# Editing a minibinder against a bacterial acylphosphatase

Target, a bacterial acylphosphatase: MATKHLLISGRVQGVGFRYTALHEAQRLGVTGWVMNEPDGSVRLVAQGPESAVAALEAWCREGPSGAVVQKVQVSVLDTHEVFPEFGIRC

Starting binder, a 93-residue minibinder: MNLKLLKVESAAEFINLLNDFTGNAKAVKAKVKDKRARKLLQKIIDVVKKNRRPSKYIKDAALNFIKEVQKVNLTEKQRLDLVIFASLIAQNA

Structure prediction before any mutation:
Amino acid sequence: MATKHLLISGRVQGVGFRYTALHEAQRLGVTGWVMNEPDGSVRLVAQGPESAVAALEAWCREGPSGAVVQKVQVSVLDTHEVFPEFGIRC
Amino acid sequence: MNLKLLKVESAAEFINLLNDFTGNAKAVKAKVKDKRARKLLQKIIDVVKKNRRPSKYIKDAALNFIKEVQKVNLTEKQRLDLVIFASLIAQNA
């Protein structure tokens, strides 16, 4: 089980990143959340089996067909918080 | 624990879904040469721009789009992304 934090930069808002990430996370069995940041980036927390979290991270580097992902900043969260599902924030 | 999927239960949330859909559809249309696909995308963009509230009309338009998008020349990823949006619109209309 791993928990990762991703900050996704580029042309990533207004192109459906949050809704397609939700679908992909559910398909992979990954929990956590995704939100738009005021600075135009997308922030995502992914929790699950290491292979599933890695797969969602790889998907985020591409994003939906309308997105242009320029940078994905990844950190491992040392947290005890358990996310029961994947949700959209804000 | 209150980390839940924001259900599309408010007018603002529904409008956000519609805006993301049209943004994606416009981005796909800009990359697609197929005339039938471009026409279908422009049609649903226009419908969604004019219909900003849940209604039977927007629900039926989204369901029809799901059917029609299977018949036009798009990549699998483009089609999947558009179907995700149209399905969410139909479910919340």

The site centred on a target helix carrying R18, Y19, T20 and H23, with two target loops nearby, G14 to G16 and G63 to G66. The binder met this surface mainly through its helices 1 and 4. Every structure and outcome described here was computed, and none was measured in an experiment.

Each design made one edit to the parent sequence, meaning the best sequence up to that point, and was compared with it.

1. L88G removed a side chain in binder helix 4 that had rested against target Y19. Following this edit, the binder was predicted to bind far less tightly than the parent sequence. The complex could not be modelled reliably, so there were no new contacts to read. Glycine offers no side chain to cover an aromatic ring and also tends to loosen helices, and either effect could have contributed. L88 stayed.

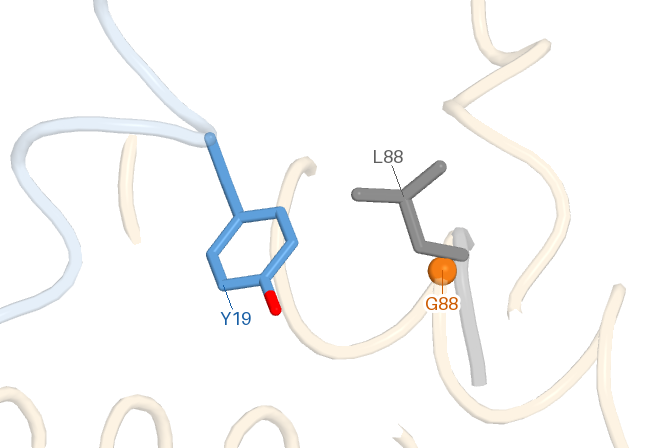
Binder edit L88G beside target Y19, with the old side chain in gray, the new residue in orange and the target in blue. Each close-up shows one of several predicted models, with close polar atoms joined by dashes; a bond that most other predictions lack is treated as absent in the text.

2. N16D placed a negative charge in binder helix 1, where the asparagine had only grazed target Y19. The variant was a keeper, predicted to bind far better, and became the parent sequence. D16 formed a salt bridge with target R18 and a hydrogen bond with Y19, while binder L6 lost contact with target I88. Aspartate is nearly the same shape as asparagine, so the gain probably came from its charge, which suits both an arginine and a tyrosine hydroxyl.

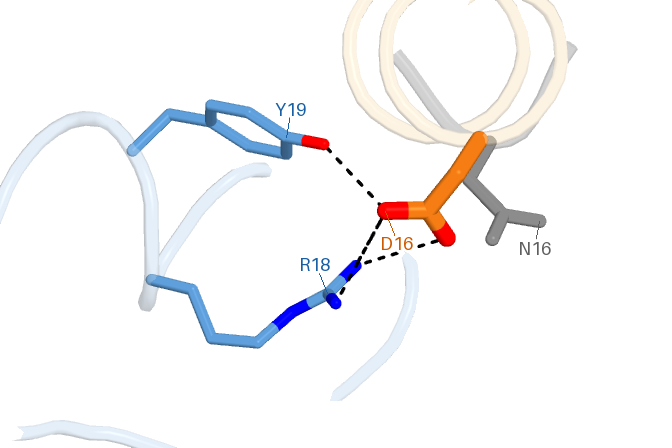
Binder edit N16D with target R18 and Y19.

3. V28S put a small polar residue in binder helix 1, replacing a valine in faint contact with target S65. When binding was modelled, the result was a loss relative to the parent sequence, and V28 was retained. Serine made the same faint contact, so the interface did not explain the difference. The valine may have supported the binder's own packing.

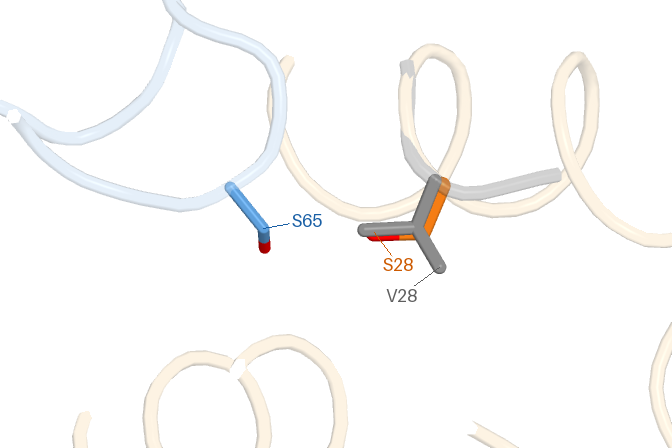
Binder edit V28S near target S65.

4. Q78S shortened a side chain in binder helix 4 that had leaned on target S65. The binder bearing this edit performed about like the parent sequence in the prediction, and the edit was not carried forward. Serine only just reached S65, which suggested that the glutamine's closer contact had contributed little.

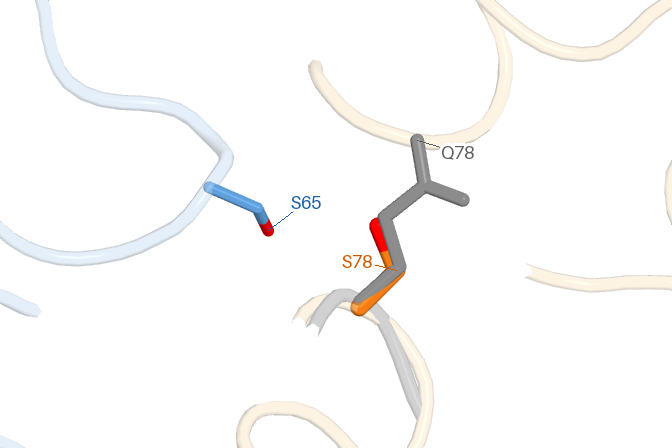
Binder edit Q78S near target S65.

5. K4A trimmed a lysine in the binder's N-terminal loop that had made no lasting contact with the target. With this edit, the target was predicted to find the binder a tighter partner, and the design became the parent sequence. A4 settled against target H23, displacing the contact made by binder M1, and the backbones of binder N2 and L5 formed hydrogen bonds with target H23 and Q26, respectively. Replacing a long, charged side chain with a methyl group probably let the loop lie closer along the target helix.

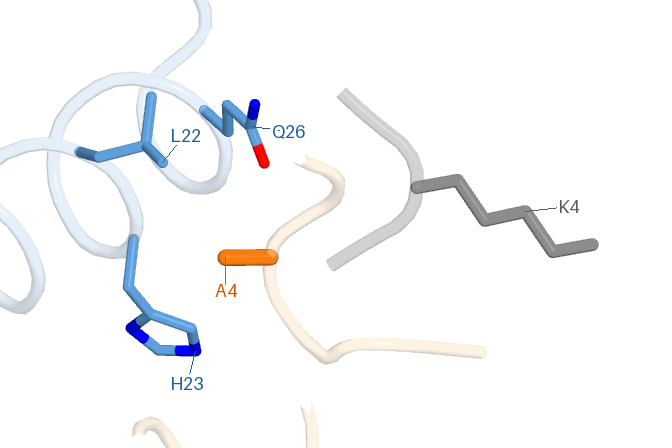
Binder edit K4A with target L22, H23 and Q26, the old binder overlaid on the new pose.

6. K31Q removed a charge from binder helix 1, where the lysine had donated a hydrogen bond to the backbone of target S65. Following the edit, the binder was expected to bind about as tightly as the parent sequence, which kept K31. Glutamine lost the bond and merely brushed target S65 and G66. A hydrogen bond from a flexible lysine competes with water, which may be why this one mattered little.

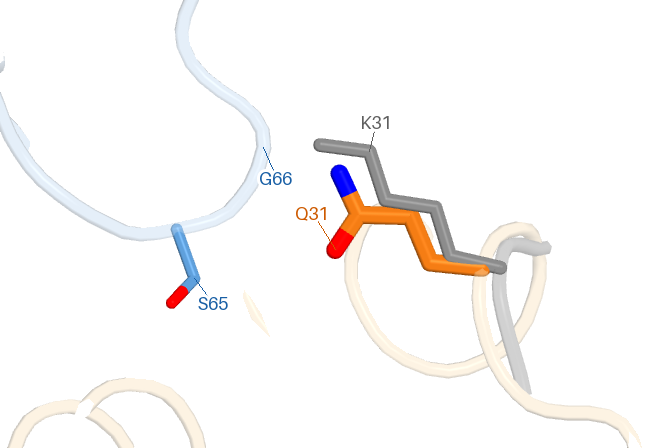
Binder edit K31Q with target S65 and G66.

7. D20A replaced an aspartate in binder helix 1. It had lain against target G14, G16 and Y19, accepted a hydrogen bond from the G16 backbone and formed a salt bridge with R18. This variant was one to drop, with far worse predicted binding than the parent sequence. Alanine touched only target V15. The binder's N-terminal loop also shifted, trading the contacts of N2, A4 and L5 for those of M1 and L3 with target H23, while binder N24 gained a hydrogen bond to the target G66 backbone. The carboxylate had probably anchored the pose by engaging a backbone amide and an arginine together.

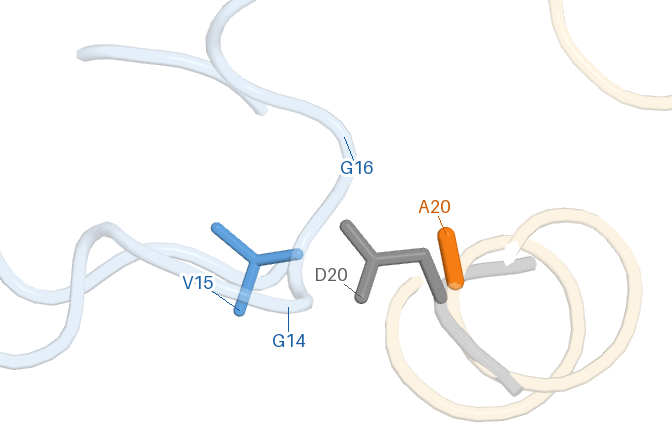
Binder edit D20A with target G14, V15 and G16, the old binder overlaid on the new pose.

8. K77L put a hydrophobic residue in binder helix 4, where lysine had hydrogen-bonded to the backbone of target G63 and lain along P64 and S65. The computed result was a loss of binding relative to the parent sequence, so the edit was set aside. Leucine kept only the S65 contact. It is shorter than lysine and has no amino group to offer a backbone carbonyl, which likely accounted for the loss.

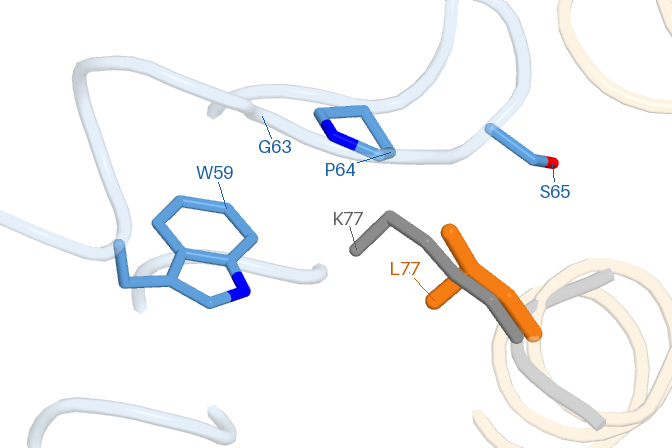
Binder edit K77L with target W59, G63, P64 and S65.

9. N24F introduced an aromatic ring in binder helix 1, in place of an asparagine that had touched target V15 and hydrogen-bonded to its backbone. The binder bearing it was predicted to underperform the parent sequence, and N24 stayed. The ring reached target V15, G16 and S65, but the hydrogen bond was gone. Binder D20 gained a bond to the target G14 backbone while losing its packing against G16, and binder D81 came away from target T20. Broader contact apparently could not make up for a lost polar bond and disturbed neighbours.

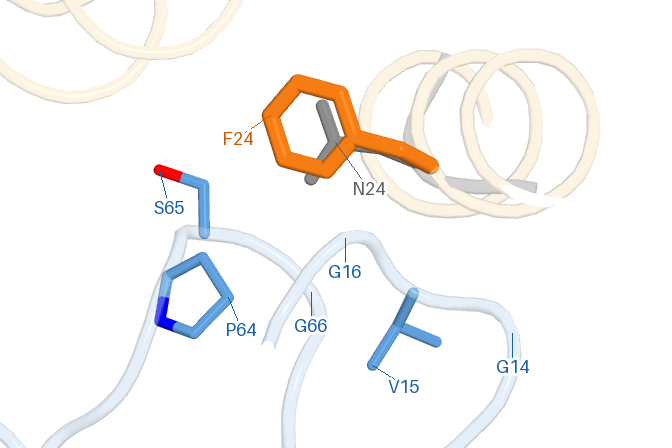
Binder edit N24F with target G14 to G16 and P64 to G66.

10. D16W put tryptophan in binder helix 1, where aspartate had paired with target R18 and hydrogen-bonded to Y19. The target was predicted to find this binder a far looser partner than the parent sequence, so D16 remained. Tryptophan gave up both interactions and lay against target C90. Binder N2, A4 and L5 also lost their contacts, as M1 and L3 moved onto target H23. Since both asparagine and tryptophan fared much worse than aspartate, position 16 appeared to need charge more than surface area.

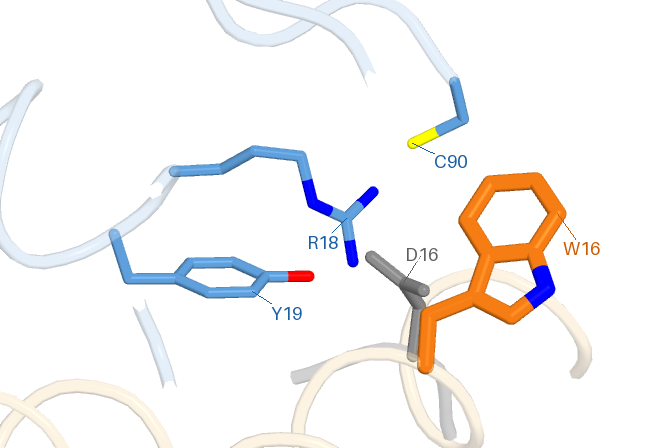
Binder edit D16W with target R18, Y19 and C90.

11. K77T placed a short polar residue in binder helix 4, replacing the lysine that had reached the target G63 backbone and touched P64 and S65. Following this edit, the binder was predicted to bind less tightly than the parent sequence, and K77 was kept. Threonine did no more than skim S65. Taken with K77L, this suggested that the position needed both length and a hydrogen bond donor at the tip.

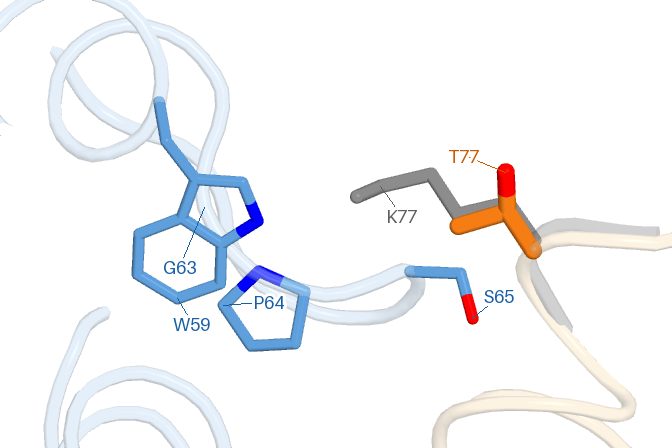
Binder edit K77T with target W59, G63, P64 and S65.

12. F85L exchanged a ring for a smaller, branched side chain in binder helix 4, where phenylalanine had sat against target G16 and Y19. The variant was a keeper, with better predicted binding, and became the parent sequence. Leucine held the same contacts, and neighbouring binder I84 came against target T20. The slimmer residue may have let helix 4 seat more closely while keeping the patch hydrophobic.

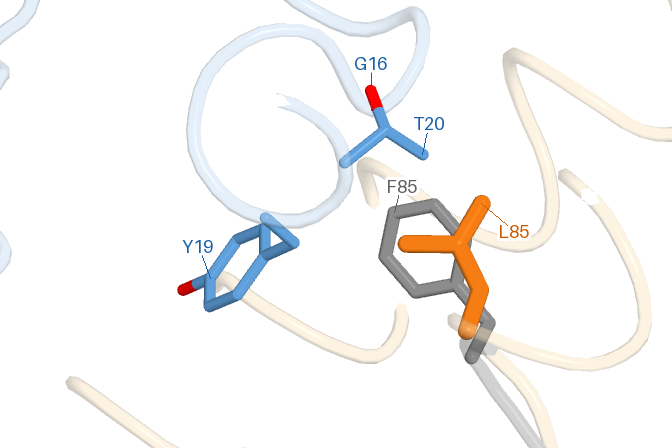
Binder edit F85L with target G16, Y19 and T20.

13. L5F enlarged a residue in the binder's N-terminal loop whose backbone had hydrogen-bonded to target Q26. Modelled binding came out near parity with the parent sequence, which kept L5. Phenylalanine preserved the bond and added nothing. A contact made through the main chain can probably tolerate a range of side chains.

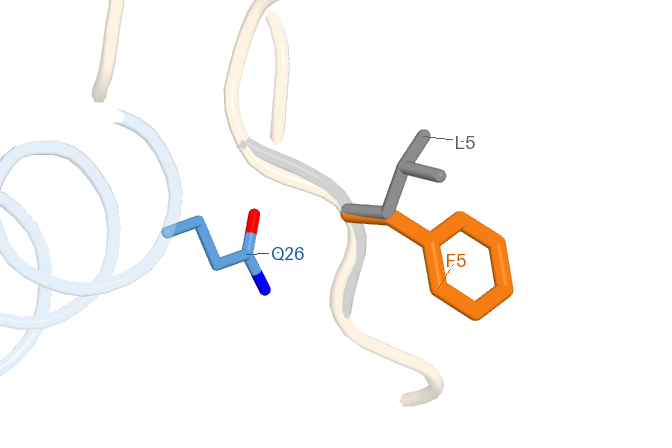
Binder edit L5F near target Q26.

14. L3F changed another leucine in that loop, one that had lightly touched target H23. The binder bearing this edit was predicted to perform much like the parent sequence, and it was not adopted. The ring made equally slight contact with H23, so the extra bulk seemed to find no surface to cover.

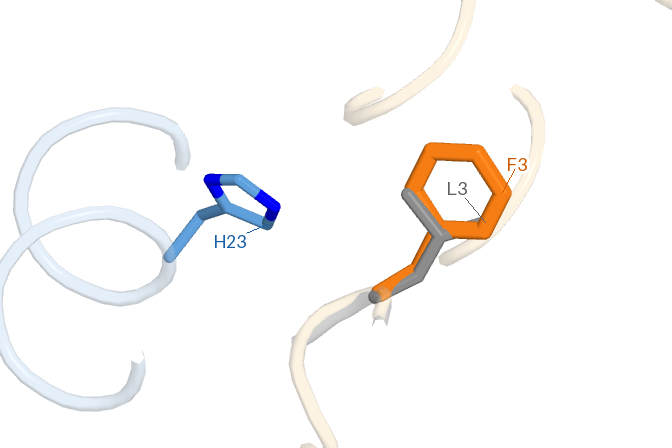
Binder edit L3F near target H23.

15. L88Y placed an aromatic residue in binder helix 4, where leucine had rested against target Y19. The target was expected to find this binder an essentially unchanged partner, and the parent sequence kept L88. Tyrosine also lay against Y19, and binder A4 picked up a contact with target Q26. Set beside L88G, this suggested that position 88 needed a substantial side chain, either aliphatic or aromatic.

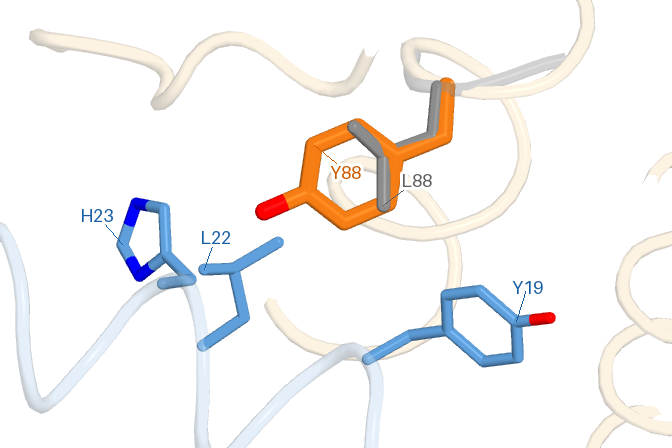
Binder edit L88Y with target Y19, L22 and H23.

16. L3K added a positive charge to the binder's N-terminal loop, replacing the leucine that had grazed target H23. Following the edit, the binder was predicted to bind about as tightly as the parent sequence, so L3 stayed. Lysine brushed target H23 and Q26, and binder A4 lost contact with target L22. With leucine, phenylalanine and lysine all faring alike, the side chain at position 3 appeared to matter little.

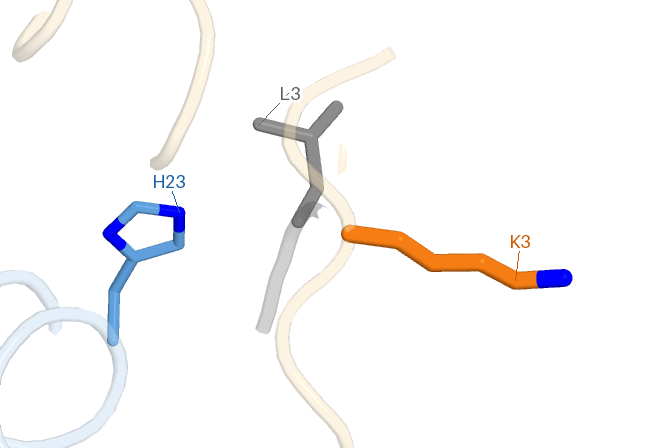
Binder edit L3K near target H23.

The best binder overall was design 12, which carried K4A, N16D and F85L. It was predicted to bind far better than the starting binder, and its interface was modelled with confidence.

Final sequence: MNLALLKVESAAEFIDLLNDFTGNAKAVKAKVKDKRARKLLQKIIDVVKKNRRPSKYIKDAALNFIKEVQKVNLTEKQRLDLVILASLIAQNA

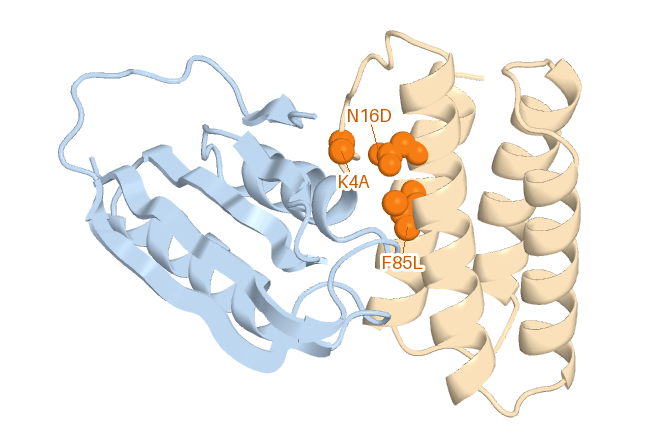
The final complex, with the target in pale blue, the binder in pale orange and the side chains that differ from the start as orange spheres.

For this target, the predictions favored acidic residues at binder positions 16 and 20, both paired with target R18, with D16 also bonding to target Y19 and D20 to the G16 backbone. Around target Y19 they favored hydrophobic cover, supplied by binder L6, L17, L85 and L88. Leucine did better than phenylalanine at 85, while leucine or tyrosine served at 88. Facing the target's loops, they favored side chains able to hydrogen-bond to backbone: a compact asparagine at binder 24 and a long lysine at 77. Alanine at binder position 4 appeared to let the N-terminal loop lie along target L22, H23 and Q26.

Binder positions 3, 5, 31 and 78 tolerated the edits tried but gained nothing. The predictions argued against removing either carboxylate at 16 or 20, and against glycine at 88, a bulky ring at 24, a shorter uncharged residue at 77 or serine at 28.